The target, a LysR substrate-binding domain-containing protein from Phyllobacteriaceae: MVDLIGEHYDVALRVGPLSDSSLIAQKISTQKIVFVASPDFCQKFGTPRSINEIKDCPSVTQVSGEWGRTHQFNHHGATIHFDVPEHLTMNSARAVKNACLTGYGYSLLPDFMVDKDIREGRLVRLLPDLEPVEQPIYAFYAQRRHMPQKMRVFVDFLREAFGS

The starting nanobody: QVQLQESGGGLVQAGGSLRLSCAASERLDDNYVVGWFRQAPGREREFLAQIRWSNGRTYYAESVKDRTTISRDNAKNTVYLEMNNLNADDTGIYFCAALDLLLAGSGILIFYWGQGTQVTVSS

In silico complex, binder last:
């Protein structure tokens, strides 16, 4: 639920294909989910070089996260699925990212959340030879009340906020 | 919880310029996007400009892009809006807003709004 301009609107974000729904949906962006960890993690646990190796490392995940537990990657023309183990779970994406930055474990996070941390060396992308499958991000609106012109203002804002 | 406070509004002559400031109550990290909006009397609030905190990338509404600049000062935790060549249609309340991309990426859309600052353009 979102409080827009002092008014309460039911808006949610979803990743992946649209399902049957009475909600109004607009595509706002795309994302790629990447493996990340801090340099401290790599020093403590080694830098994993494969899906099998990373499964033995501690992970940090969000409880009930909208990003899901199964992620898809392309490798040599094949699609690989990865189910993220739940080692350390946290209640928010901010807590997950902070735990990852401090070296508690690796995580799978959207590229837009970690691009600068990777460029500046606070995080390292792991398993870079696995190419993440690009996924759409939709904004969904509840049909509980009429969605006026006001929502278009925020859709444009959101579309650009997720851009690189 | 982020609180935003706008300043720099007031009366401006047509053809003149405005320069607004938006100060945040706490340090914004790289996961925020800050934008400016305005609302003329009897009209819907409209988007003007946004800046991504992490890299300074800007985006402007088409209607104002050739006379508008958004910028930031990390040290002062402040975002600025400059707009030139004002006319009567620019009269309204100007709001800044912040979006936490980490919450949005988790499916939680929360916008933090300032109280707004009035800009009135006289002929």
């Amino acid at each position: 639920m979102v409080d827009l301009i002092g008014e309460h609107y039911d808006v949610a974000l979803r990743v992946g294909p649209l399902s049957d729904s009475s909600l109004i949906a607009q595509k706002i962006s795309t994302q790629k989910i990447v493996f990340v960890a801090s340099p401290d993690f790599c020093q403590k646990f080694g830098t994993p070089r494969s899906i099998n190796e990373i499964k033995d490392c501690p992970s940090v995940t969000q409880v009930s996260g909208e990003w899901g537990r199964t992620h898809q990657f392309n490798h040599h023309g094949a699609t690989i699925h990865f189910d993220v183990p739940e080692h350390l779970t946290m209640n928010s994406a901010r807590a997950v990212k902070n735990a990852c930055l401090t070296g508690y474990g690796y995580s799978l996070l959207p590229d837009f959340m970690v691009d600068k941390d990777i460029r500046e060396g606070r995080l390292v992308r792991l398993l870079p030879d696995l190419e993440p499958v690009e996924q759409p991000i939709y904004a969904f609106y509840a049909q509980r009340r009429h969605m006026p012109q006001k929502m278009r203002v925020f859709v444009d804002f959101l579309r650009e906020a997720f851009g690189s | 919880q982020v609180q935003l406070q706008e300043s720099g509004g007031g009366l401006v002559q047509a053809g003149g310029s405005l320069r607004l400031s938006c100060a945040a109550s706490e340090r914004l990290d790289d996961n925020y996007v800050v934008g400016w909006f305005r609302q003329a009397p009897g009209r819907e609030r409209e988007f003007l400009a946004q800046i991504r905190w992490s890299n300074g990338r800007t985006y402007y509404a088409e209607s104002v892009k050739d006379r508008t600049t958004i910028s930031r000062d990390n040290a002062k935790n402040t975002v600025y809006l400059e707009m030139n060549n004002l006319n009567a249609d620019d009269t309204g309340i100007y709001f800044c807003a912040a979006l936490d991309l980490l919450l949005a990426g988790s499916g939680i859309l929360i916008f933090y709004w300032g109280q707004g600052t009035q800009v009135t353009v006289s002929s």

The target site includes a strand (Asp10 to Val15), a hydrophobic helix face (Phe154, Phe157, Leu158, Ala161, Phe162) and charged residues such as Arg94, Lys116 and Glu160. All structures and outcomes here come from computation, not experiment. Each design makes swaps in the template, the best nanobody so far.

Q: What do Tyr32Leu (CDR1), Arg57Ser (CDR2) and Ser106Phe (CDR3) do?

A: The design is less likely to bind, by the model. Neither it nor the starting nanobody is placed reliably, so contacts cannot explain why.

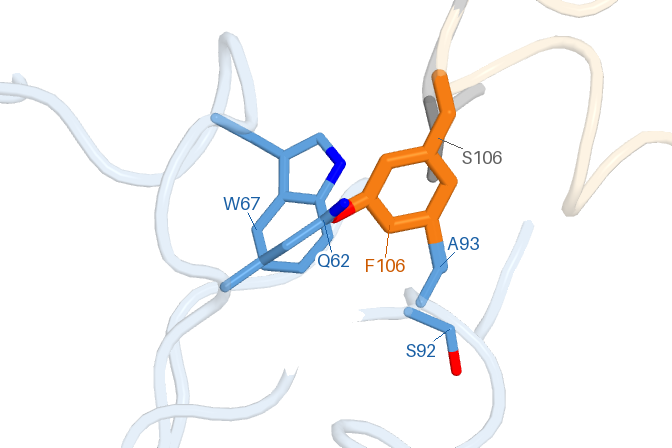
Ser106Phe near target Gln62 and Trp67, with the old side chain gray, the new one orange and target residues blue. In every panel, a dashed line is a polar contact in that particular model; the text counts only contacts that most of the models share.

Q: What about Asn55Gly (CDR2) with Leu102Ala (CDR3)?

A: Predicted binding becomes more likely, making this the template. The nanobody now has a defined pose, with Ala102 against target Arg94 and Gly55 grazing target Lys116. Trimming either side chain may relieve crowding.

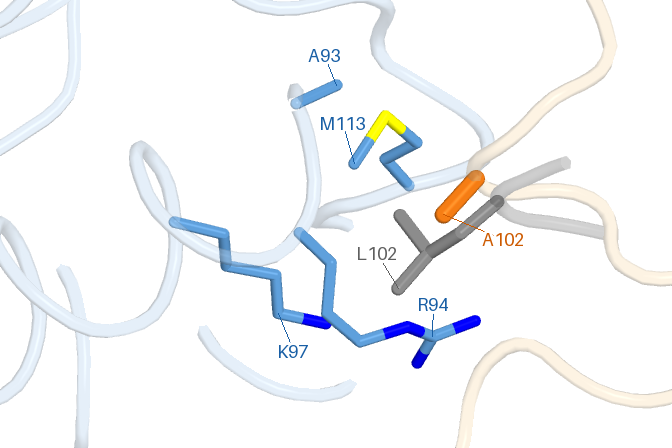
Leu102Ala near target Ala93 and Arg94.

Q: How do Val33Tyr (CDR1), Gly55Tyr (CDR2), Ala104Tyr and Phe111Tyr (both CDR3) fare?

A: The model finds binding far less likely and gives no reliable pose. In the template, Val33, Ala104 and Phe111 rest on the target's hydrophobic helix, where larger, hydroxyl-bearing side chains may fit poorly.

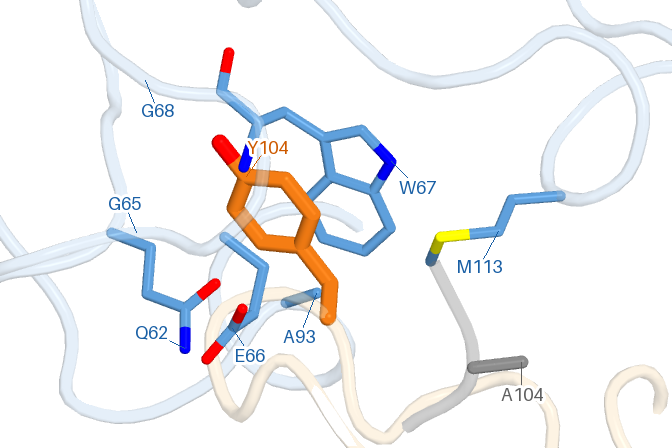
Ala104Tyr laid onto the template's pose, near target Gln62 and Trp67.

Q: What follows from Leu101His and Ile108Thr in CDR3?

A: This design is far less likely to bind, by the model, and its placement is uncertain. Leu101 lies against target Phe112, Ala161 and Phe162, while Ile108 has no lasting partner, so polar histidine in that nonpolar patch is the likelier cause.

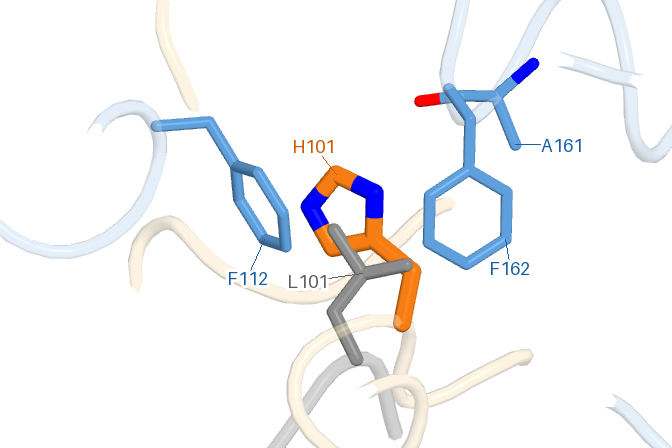
Leu101His near target Phe112, Ala161 and Phe162.

Q: And Val34Ile (CDR1) with Leu99Arg and Leu101Tyr (CDR3)?

A: Modelled binding is far less likely, with no dependable pose. The template's Leu99 meets target Phe157, and its Leu101 meets target Phe112 and Phe162. A charge or a rigid ring may disrupt this packing.

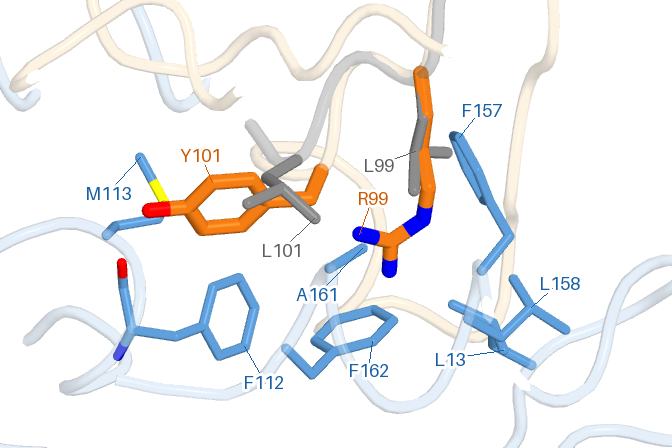
Leu101Tyr and Leu99Arg laid onto the template's pose, near target Phe112, Phe157 and Phe162.

Q: What happens with Leu101Arg, Ala102Asp, Leu103Phe and Ala104Phe in CDR3?

A: The model rates this more likely to bind, and it becomes the template. Arg101 keeps leucine's packing partners and adds a hydrogen bond to the backbone of target Ala161. Asp102 hydrogen-bonds to the target backbone at Ala93 and Arg94. Phe103 reaches target Leu13 to Val15, Ile137 and Phe162, whereas leucine had no steady contact. Position 104 leaves target Phe162 for a patch including Ile33, Trp67 and Pro110. The rings plausibly bury more nonpolar surface, though no swap can be credited alone.

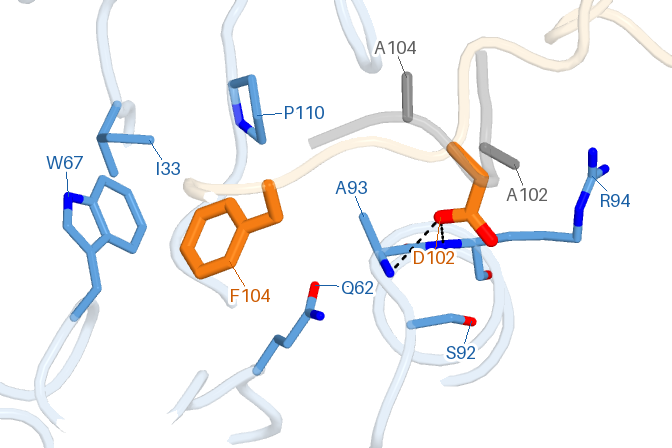
Ala104Phe and Ala102Asp near target Trp67 and Arg94, with the old binder laid onto the new pose.

Q: How about Asp102Gln and Gly105Pro in CDR3?

A: Binding is predicted to be less likely. Pro105 keeps the backbone bond to target Val15 and touches target Ser64. Gln102 bonds to target Ser92 but loses the Ala93 and Arg94 backbone, which may prefer a short, charged acceptor.

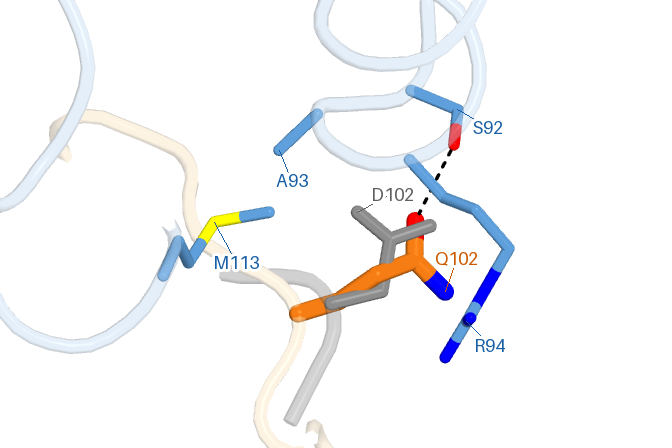
Asp102Gln near target Ser92, Ala93 and Arg94.

Q: What do Asp100Asn and Arg101Gln in CDR3 do?

A: They make binding far less likely, by the model, and leave the pose unresolved. Neutral asparagine cannot keep Asp100's salt bridge to target Arg94, and glutamine may not match Arg101's reach and packing.

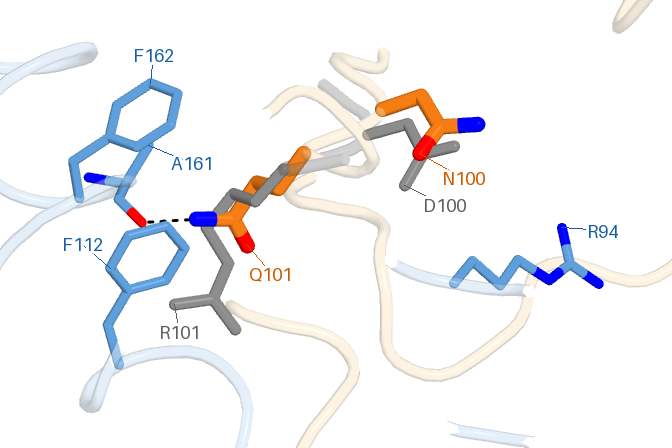
Arg101Gln and Asp100Asn near target Arg94 and Phe112.

Q: What comes of Asp30Trp (CDR1), Arg57Tyr (CDR2), Asp100Glu and Asp102Gln (both CDR3)?

A: The computed chance of binding falls sharply, and no clear pose emerges. Every swap alters a polar link: Asp30 and Asp100 form salt bridges with target Lys116 and Arg94, respectively, while Arg57 and Asp102 bond to the target backbone. Their effects cannot be separated.

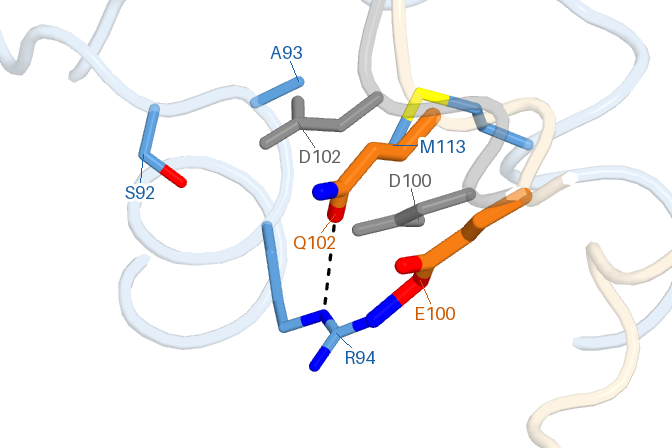
Asp102Gln and Asp100Glu near target Ser92 and Arg94.

Q: And Asp102Leu, Phe104Ala and Phe111Ala in CDR3?

A: By the model, the design is less likely to bind. Leu102 touches target Arg94 and Met113 but lacks aspartate's hydrogen bonds. Ala104 gives up the target's Trp67 patch, and Ala111 loses target Phe157 and Leu158, probably leaving nonpolar surface uncovered.

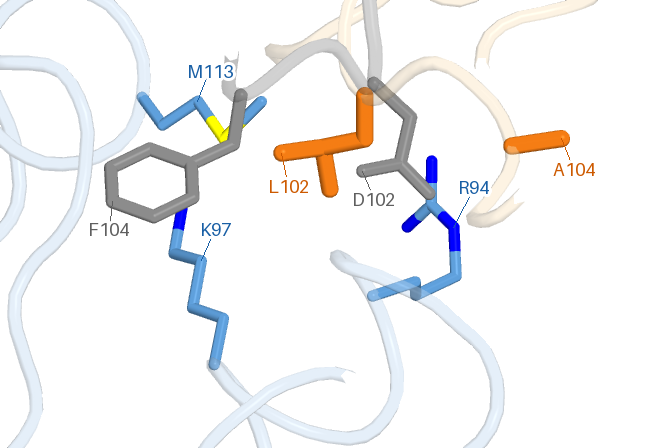
Phe104Ala and Asp102Leu with target Arg94 and Met113, the old binder laid onto the new pose.

Q: How do Gly35Leu (CDR1) and Arg101Asn (CDR3) fare?

A: The model judges binding far less likely and cannot settle on a placement. Gly35 sits just beside target Phe157, where leucine may lack room, and asparagine may be too short and polar to replace Arg101.

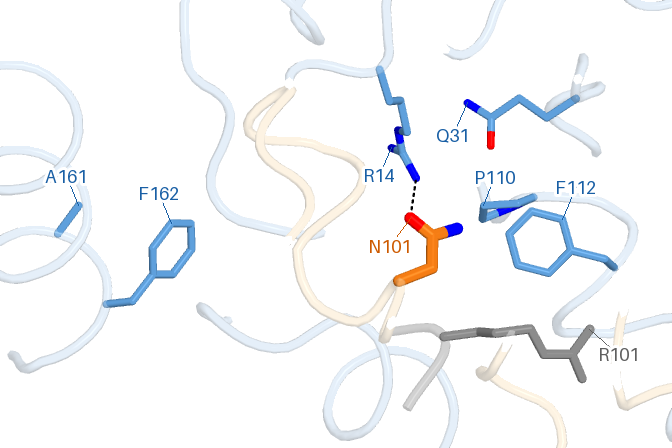
Arg101Asn near target Phe112, Ala161 and Phe162.

Q: What about Gly55Asp and Arg57Lys (CDR2) with Ile110Thr (CDR3)?

A: This design is more likely to bind, by the model, and takes over as template. Lys57 trades arginine's bond to the backbone of target Ser164 for a salt bridge with target Glu160. Thr110 hydrogen-bonds to target Asp10, where isoleucine had no stable partner. Asp55 makes no lasting contact, so the new polar pairings are the likelier explanation.

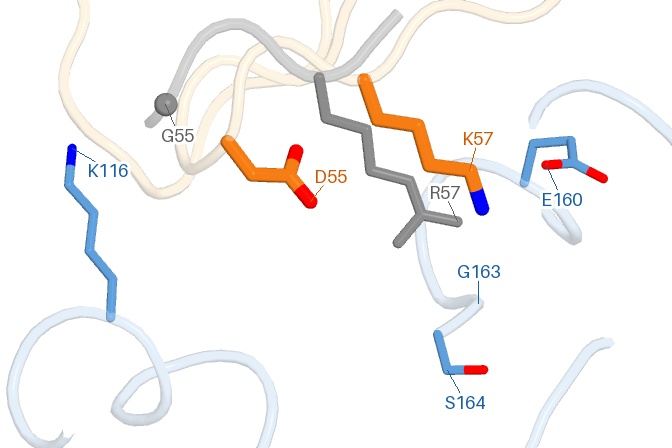
Arg57Lys and Gly55Asp near target Lys116 and Glu160.

Q: What follows from Phe103Trp and Ile108Asp in CDR3?

A: Predicted binding is about as likely as before, so the template stays. Trp103 keeps most of phenylalanine's partners, while Asp108 only brushes the target strand. Thr110 loses its bond to target Asp10, perhaps offset by a salt bridge from Asp102 to target Arg94.

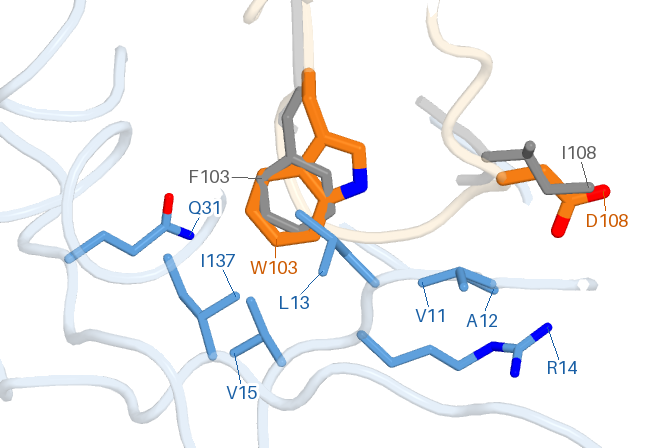
Phe103Trp and Ile108Asp near target Ala12, Leu13 and Ile137.

Q: What happens with Gln50Asn and Ser54Val (CDR2) plus Arg101Val (CDR3)?

A: Binding becomes far less likely in the model, with no trustworthy pose. Gln50 bonds to the target backbone at Phe157 and Ala161, and Arg101 also bonds to the latter. Shorter side chains may not span those gaps.

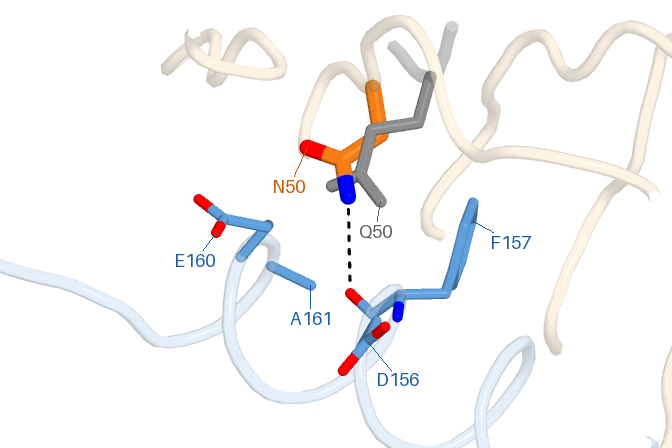
Gln50Asn near target Phe157, Glu160 and Ala161.

Q: How about Arg52Leu (CDR2) with Phe103Leu and Phe104Asp (CDR3)?

A: The model finds this less likely to bind, and the pose moves. Leu52 loses arginine's bonds to the target backbone at Glu160, Ala161 and Gly163. Most packing at positions 103 and 104 disappears, as does Gly105's backbone bond to target Val15, suggesting that the rings help seat the loop.

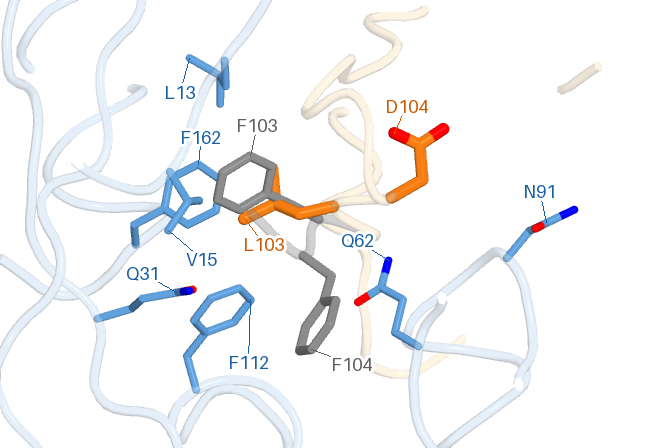
Phe103Leu and Phe104Asp near target Leu13 and Gln62.

Q: What do Asp100Tyr and Phe111Trp in CDR3 do?

A: They leave the design less likely to bind, by the model. Tyr100 leans on target Arg94 without a salt bridge. Trp111 keeps target Phe154 and Phe157 but loses target Tyr9, Val11 and Leu158, so the larger ring may fit less closely.

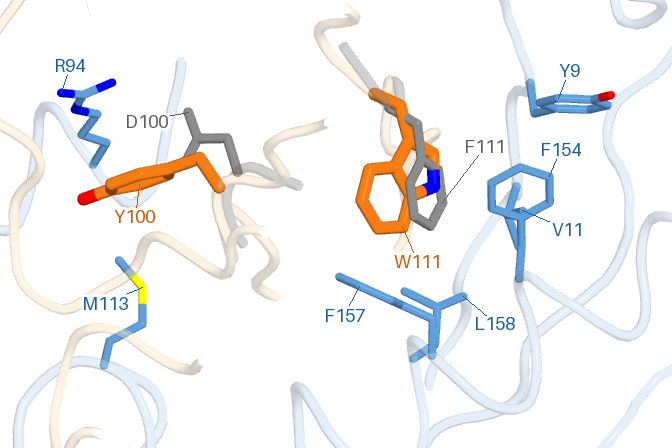
Phe111Trp and Asp100Tyr near target Phe154, Phe157 and Arg94.

The best design overall is the template completed by Gly55Asp, Arg57Lys and Ile110Thr: QVQLQESGGGLVQAGGSLRLSCAASERLDDNYVVGWFRQAPGREREFLAQIRWSDGKTYYAESVKDRTTISRDNAKNTVYLEMNNLNADDTGIYFCAALDRDFFGSGILTFYWGQGTQVTVSS

Relative to the start, it carries Asn55Asp, Arg57Lys, Leu101Arg, Leu102Asp, Leu103Phe, Ala104Phe and Ile110Thr. The model finds it far more likely to bind, with moderate confidence in the interface.

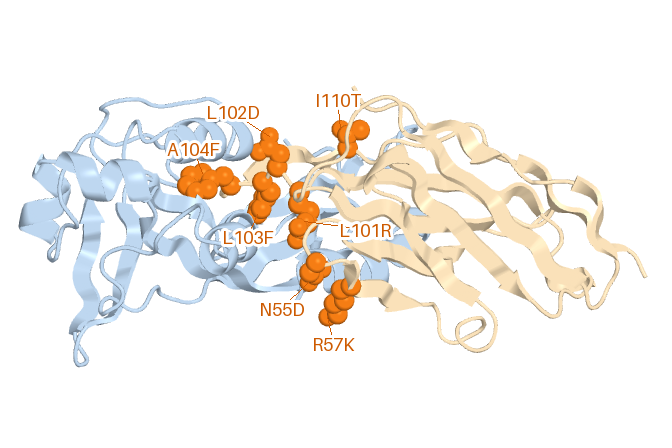
The final complex, with the target pale blue, the binder pale orange and side chains that differ from the start as orange spheres.

The predictions favor a CDR3 that combines aromatic packing with polar anchors, although swaps always came in groups and individual roles are inferred. Rings suit binder positions 103 (phenylalanine or tryptophan) against the target strand, 104 (phenylalanine) beside target Trp67, and 111 (phenylalanine) on the hydrophobic helix. Aspartates at 100 and 102 suit target Arg94 and its neighboring backbone, arginine at 101 both packs and hydrogen-bonds, and threonine at 110 meets target Asp10. In CDR2, the long polar side chains of Gln50, Arg52 and Lys57 engage the helix around target Glu160.

The predictions disfavor shrinking those rings, replacing those aspartates, shortening positions 50, 52 or 101, and adding bulk or charge at binder positions 33, 35 and 99, which face target Phe157.